# A nanobody against a bacterial RidA family protein

A tyrosine at the end of a helix is the landmark of this site on the target, a bacterial RidA family protein. Around it lie the face of another helix and loops rich in polar and charged residues.

Target sequence: MPASPFPHIYNTDQAPKAIGPYSQAAAAGDLLFISGQLPIDPQTGEFASGGIEERSRQCLNNVTAIAQAAETDLSRAVKVNIYLTDMGNFERVNRVYAEYFAGEPPARLAIQVAGLPKNADIEIEAVISL

Starting nanobody (VHH): EVQLVESGGGLVEAGGSLRLSCVASGLAFFLISMAWFRQVPGQEREFVSHIYWNGDDTYYADSVKGRFTISRDNAKNAMYLQMNELKPDDTAVYYCAAIFAVRRDPGSPSGYAFWGQGTQVTVSS

Backbone model:
Amino acid sequence: MPASPFPHIYNTDQAPKAIGPYSQAAAAGDLLFISGQLPIDPQTGEFASGGIEERSRQCLNNVTAIAQAAETDLSRAVKVNIYLTDMGNFERVNRVYAEYFAGEPPARLAIQVAGLPKNADIEIEAVISL
Amino acid sequence: EVQLVESGGGLVEAGGSLRLSCVASGLAFFLISMAWFRQVPGQEREFVSHIYWNGDDTYYADSVKGRFTISRDNAKNAMYLQMNELKPDDTAVYYCAAIFAVRRDPGSPSGYAFWGQGTQVTVSS
């Protein structure tokens, strides 16, 4: 029996470093699981300045950079989860999101949560096919 | 805030060469795949070439294979199209286009989220 792949761990300096007991991404079989991305600019270590649009873009850029470290990209996304602290931001977030998933978008969840790490107002996670 | 700006078009005699540039701003260039399309007035945009975000995977329309070369320079946020052995049939407005995801045929204009304003290439006989 061939050995099953053990989870491969991926990381990149083009997304925020893990600051706790998690990896930026782990893969098992043909699926890559990307940890929730806060709107942190990996070059400055701070939240992207501006409005929710800039923070949404930063989350999605971080997801994309991690996918690229695993030699895949958003074109192979299977599921994307969006967590917001204020659902009133949804339409603005959705407009930015559409720029990253033109054409046939993946499955999606968008919900309001009571809070996010570091008092962020948005967090995005994804599952991507390798 | 996202801009793609083409340059390098002009008038050239058949058999000549031109190099087009597309400079991107307002987006993280190393995350995108990019393409060149061209359009003759009254016709649909025609796919010319595509370059994947990794810089290694390229695709060309049959009509330009062997004559055109696409490339990118992430340090300059730029994509290029080297056009050699130009023919009158290459006369068109050339557009650069970009996308973060490539789920669709790279030859379809509908799949690209960002577009430049175009640069005219005219090839005289």

Nothing here was assayed: the structures and all effects on binding are a model's predictions. Residues are numbered sequentially along each chain, not by an antibody scheme. Each variant is compared with the parent sequence, meaning the best design so far.

## The helix faces

The mutation F100->Y, in the binder's CDR3, is computed to be unfavorable. Both the old and the new ring rest against target Y100, so the contacts do not explain the loss. One possibility is that the added hydroxyl sheds water without finding a good hydrogen-bond partner.

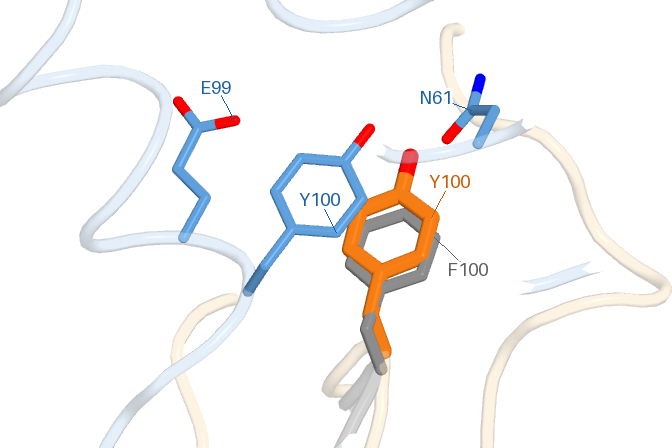
Binder F100->Y, with the old side chain in gray, the new one in orange, and target N61, E99 and Y100 in blue. In every panel, a dashed line is a polar contact in that particular model; the discussion ignores those that don't recur across predictions.

In CDR1, F30->W leaves predicted binding essentially unchanged. Phenylalanine lies against Q14 in a target loop, whereas tryptophan, which has a ring NH, forms a hydrogen bond to it. The trade appears even and is not kept.

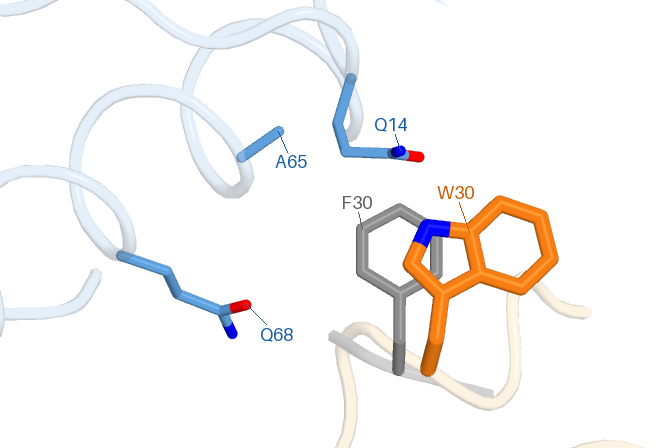
Binder F30->W with target Q14, A65 and Q68.

With F100->V in CDR3, the modelled interaction gets weaker. Valine touches target T64 and L74 as well as Y100, but more neighbors need not mean a better fit. A small branched side chain probably cannot replace the broad face of an aromatic ring.

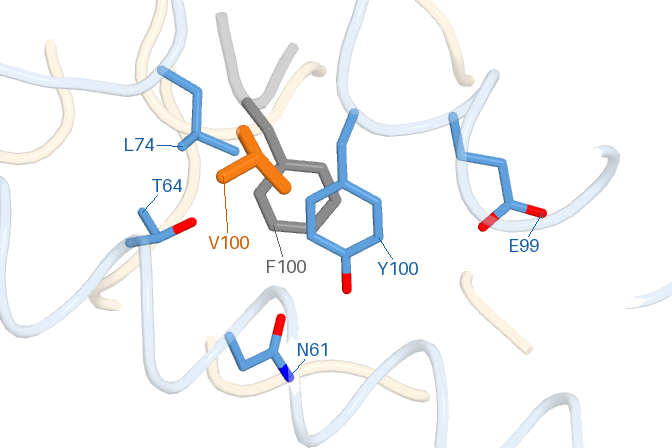
Binder F100->V with target T64, L74 and Y100.

Further along CDR3, F114->L reduces predicted binding. The phenylalanine leans on target E99, while the leucine variant cannot be placed reliably. The ring may supply a useful packing surface, though there are no new contacts to confirm this.

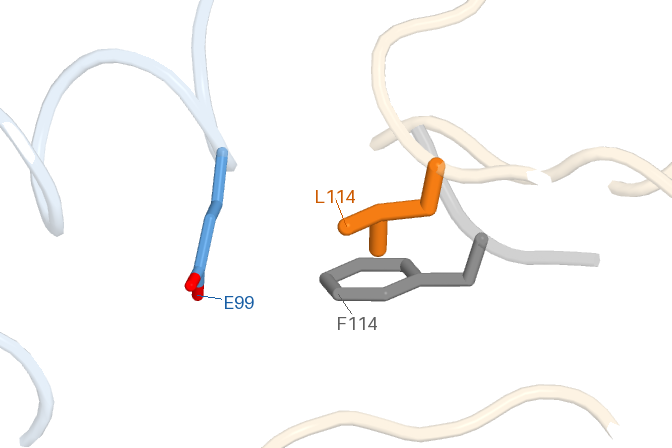
Binder F114->L beside target E99.

The CDR2 mutation D56->K is computed to be favorable. Neither residue holds a lasting contact with the target, so direct interactions offer no explanation. Because the site carries several acidic residues, replacing a negative charge with a positive one may help at a distance. K56 enters the parent sequence.

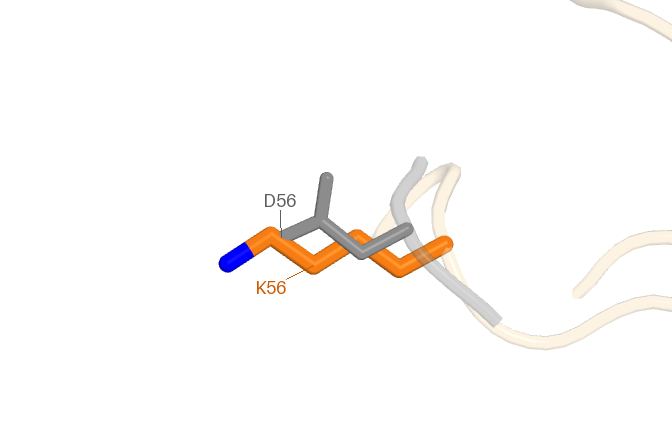
Binder D56->K, with no target residue near enough to draw.

When CDR1 takes L31->F, the modelled interaction gets much weaker. Leucine fits against N61, T64 and A65 on a target helix and makes a backbone hydrogen bond to Q68. The model finds no dependable arrangement for the phenylalanine variant, which suggests that a rigid ring fits this spot poorly.

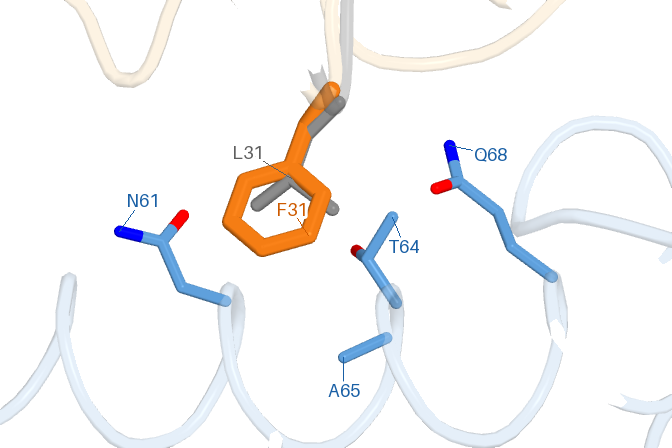
Binder L31->F with target N61, T64, A65 and Q68.

## The D73 loop and its neighboring helices

Predicted binding is improved by S33->H in CDR1. Serine has no stable contact with the target, whereas histidine forms hydrogen bonds to target D73 and S75. Its longer side chain, able to donate and accept hydrogen bonds, seems well matched to this polar loop.

Other parts of the interface adjust too. Binder F30 and V102 gain backbone hydrogen bonds to target Q68 and S75, respectively, and binder A101 exchanges its packing against target S75 for target F101. H33 is carried forward with K56.

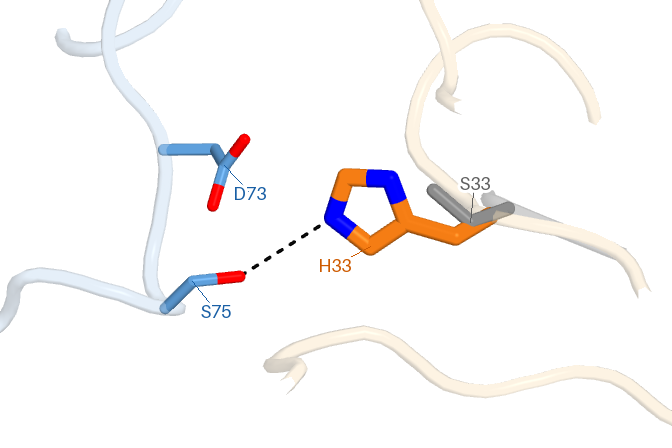
Binder S33->H with target D73 and S75.

On this parent sequence, F100->Y in CDR3 is again computed to be unfavorable. The ring still meets target Y100, and binder A101 even gains a hydrogen bond to that residue, backbone to backbone. An added bond evidently does not guarantee a net gain.

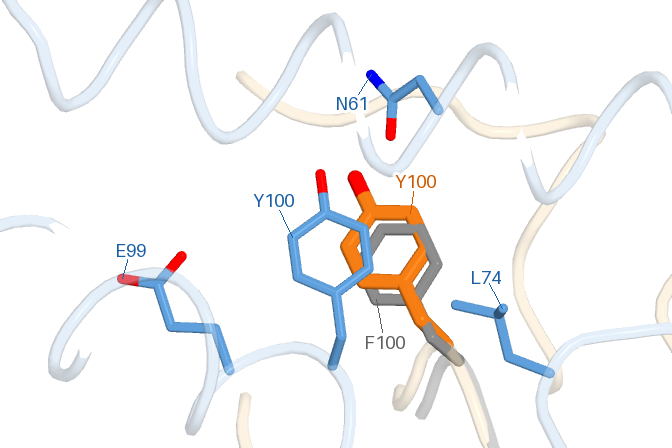
Binder F100->Y with target N61, L74, E99 and Y100.

The CDR1 mutation L31->R sharply reduces predicted binding. Arginine keeps contact with target T64 and A65 and hydrogen-bonds to Q68, but gives up leucine's packing against N61. Binder F30 also loses its packing with target Q14, as does binder W53 with target E71. Taken with the phenalylanine result, this suggests that the helix face suits a compact aliphatic side chain.

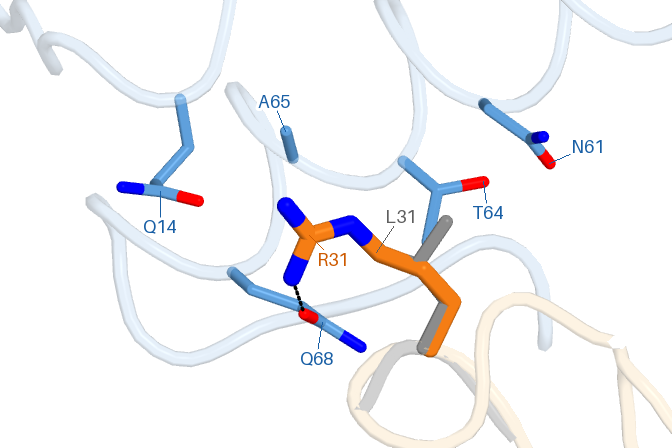
Binder L31->R with target Q14, N61, T64, A65 and Q68.

## CDR3 and the target stretch from E99 to P106

Introduced together, I32->V in CDR1 and S108->D in CDR3 make the modelled interaction stronger. Neither position steadily engages the target before or after, but binder R103 gains packing against target G103. A subtle shift in the binder's loops could be responsible. Neither mutation can be credited separately, and both join the parent sequence.

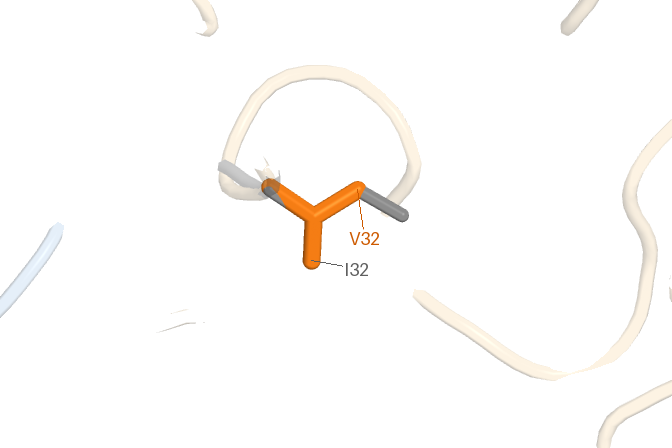
Binder I32->V, with no target residue close enough to show.

In this background, the CDR3 mutation F100->Y is computed to be strongly unfavorable. Contact with target Y100 persists, while binder R104 no longer rests against target E104. The hydroxyl may disturb the seating of CDR3 beyond its own position.

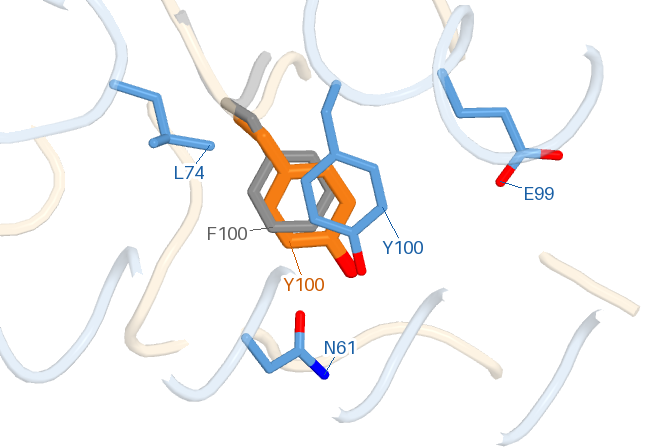
Binder F100->Y among target N61, L74, E99 and Y100.

Next door in CDR3, I99->A leaves the modelled interaction about as strong as before. Neither side chain has a persistent target partner. Binder F30 loses its backbone bond to target Q68, binder A101 its packing against target F101, and binder R103 its bond to the backbone of target L74. These losses seem to be cheap or compensated, and the parent sequence retains I99.

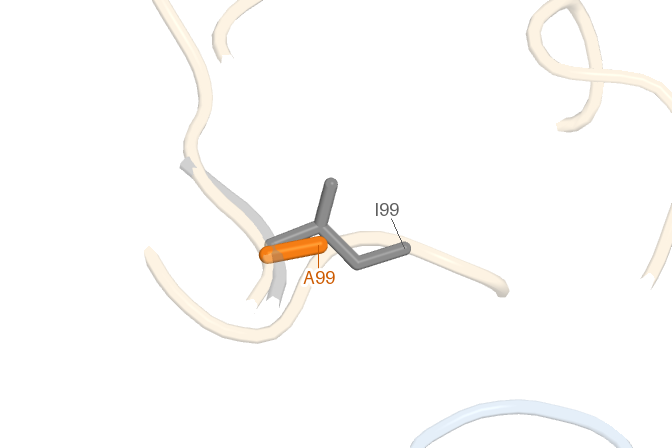
Binder I99->A, with no target residue within drawing range.

Pairing R104->G with G111->E, both in CDR3, reduces predicted binding. Glycine loses the arginine's packing against target E104, while position 111 only grazes target A102 and G103 with either residue. Binder R103 gains contact with target P105, but binder H33 loses its bond to target S75 and binder A101 parts from target F101. This variant alone cannot assign the loss to either mutation.

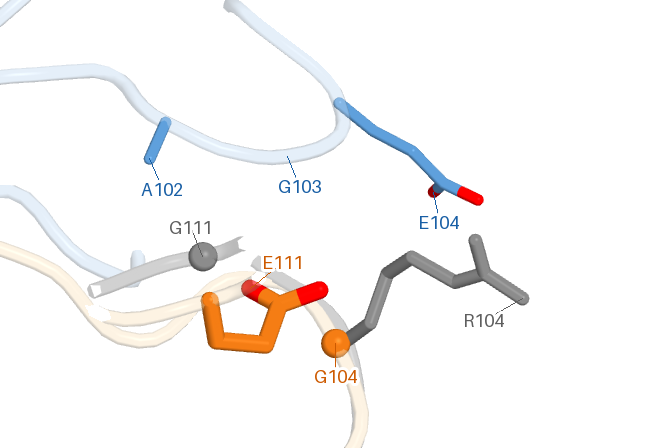
Binder R104->G and G111->E with target A102, G103 and E104.

Made by itself, R104->G also weakens the modelled interaction. Where arginine lies against target E104, glycine scarcely reaches it. The mutation removes a positive charge beside an acidic residue and may loosen CDR3, so it could account for the preceding result.

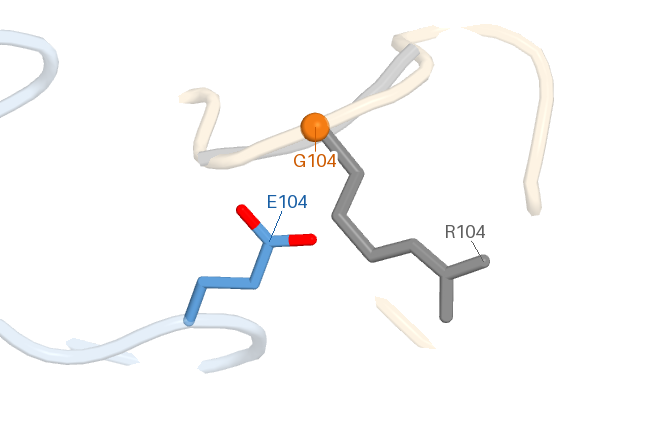
Binder R104->G beside target E104.

The CDR3 combination of F100->Y and G111->E is computed to be unfavorable. The ring remains against target Y100, and position 111 still only brushes target A102 and G103. The loss is milder than with F100->Y alone on the same parent sequence, so the glutamate may compensate in part, although the contacts do not show how.

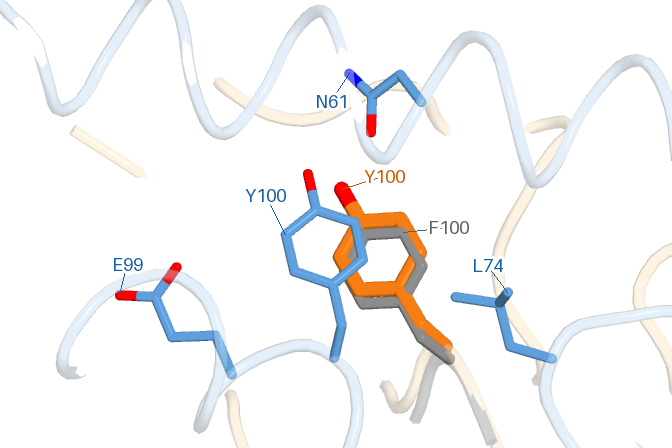
Binder F100->Y near target N61, L74, E99 and Y100.

## The aromatic residues of CDR2 and CDR1

With Y52->S in CDR2, predicted binding is greatly reduced. This tyrosine hydrogen-bonds to target D73 in the starting design but only skims it in the parent sequence, and serine has no lasting contact. Elsewhere, binder H33 loses its bond to target S75, binder F30 its backbone bond to target Q68, and binder W53 its packing against target E71. The tyrosine probably braces neighboring residues in their binding positions.

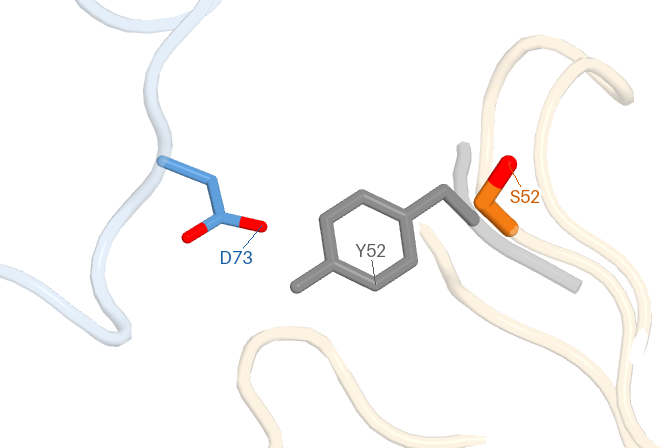
Binder Y52->S beside target D73.

The CDR3 mutation F100->L makes the modelled interaction much weaker. Leucine still reaches target Y100, but binder R103 loses its packing against target G103. Since valine and tyrosine also fall short here, the position appears to need a side chain that is both flat and nonpolar.

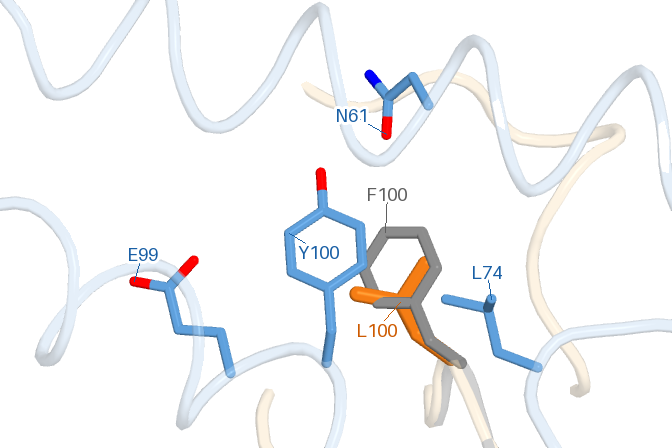
Binder F100->L with target N61, L74, E99 and Y100.

In CDR1, F30->S is computed to be roughly neutral. Packing against target Q14 disappears, while the backbone hydrogen bond to target Q68 survives. With both serine and tryptophan tolerated, the side chain here seems to matter little. The parent sequence keeps F30.

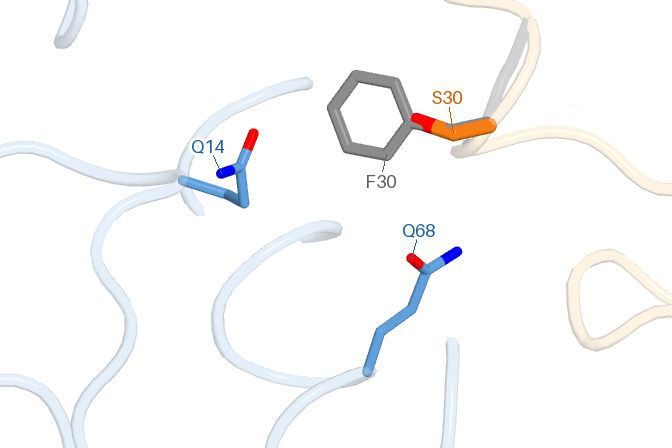
Binder F30->S with target Q14 and Q68.

## The whole interface

The best design combines I32->V, S33->H, D56->K and S108->D, and its predicted binding is greatly improved over the start. Its interface is modelled with confidence.

Final sequence: EVQLVESGGGLVEAGGSLRLSCVASGLAFFLVHMAWFRQVPGQEREFVSHIYWNGKDTYYADSVKGRFTISRDNAKNAMYLQMNELKPDDTAVYYCAAIFAVRRDPGDPSGYAFWGQGTQVTVSS

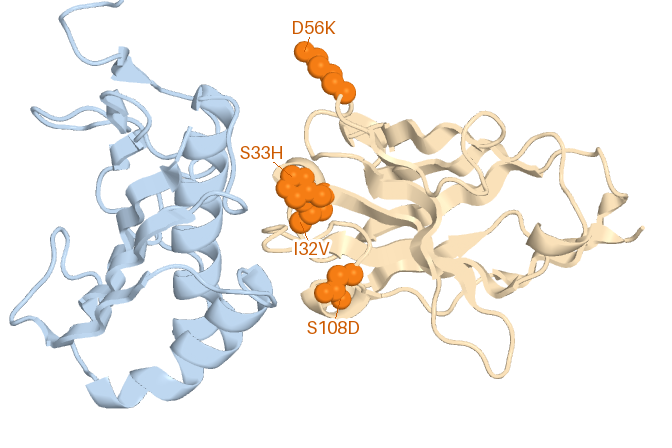
The final complex, with the target in pale blue, the binder in pale orange, and side chains that differ from the start as orange spheres.

On the target's helices, the predictions favor closely fitted nonpolar side chains: binder L31 against target N61, T64 and A65, binder F100 against target Y100, and binder F114 against target E99.

On the target's loops, they favor hydrogen bonding and positive charge. Binder H33 bridges target D73 and S75, and binder R104 lies against target E104. Binder W53 hydrogen-bonds to target D73, and binder R103 to the backbones of target L74, S75, A77 and E104, although no variant tests either residue. Behind these contacts, the predictions favor tyrosine at binder position 52, lysine over aspartate at 56, and V32 with D108 as a pair. Binder positions 30 and 99 tolerate the substitutions tried.

The binder changes to avoid, by these predictions, are phenylalanine or arginine at 31, tyrosine or a smaller aliphatic residue at 100, leucine at 114, and glycine at 104. They also argue against trimming Y52, however slight its direct contact with the target appears.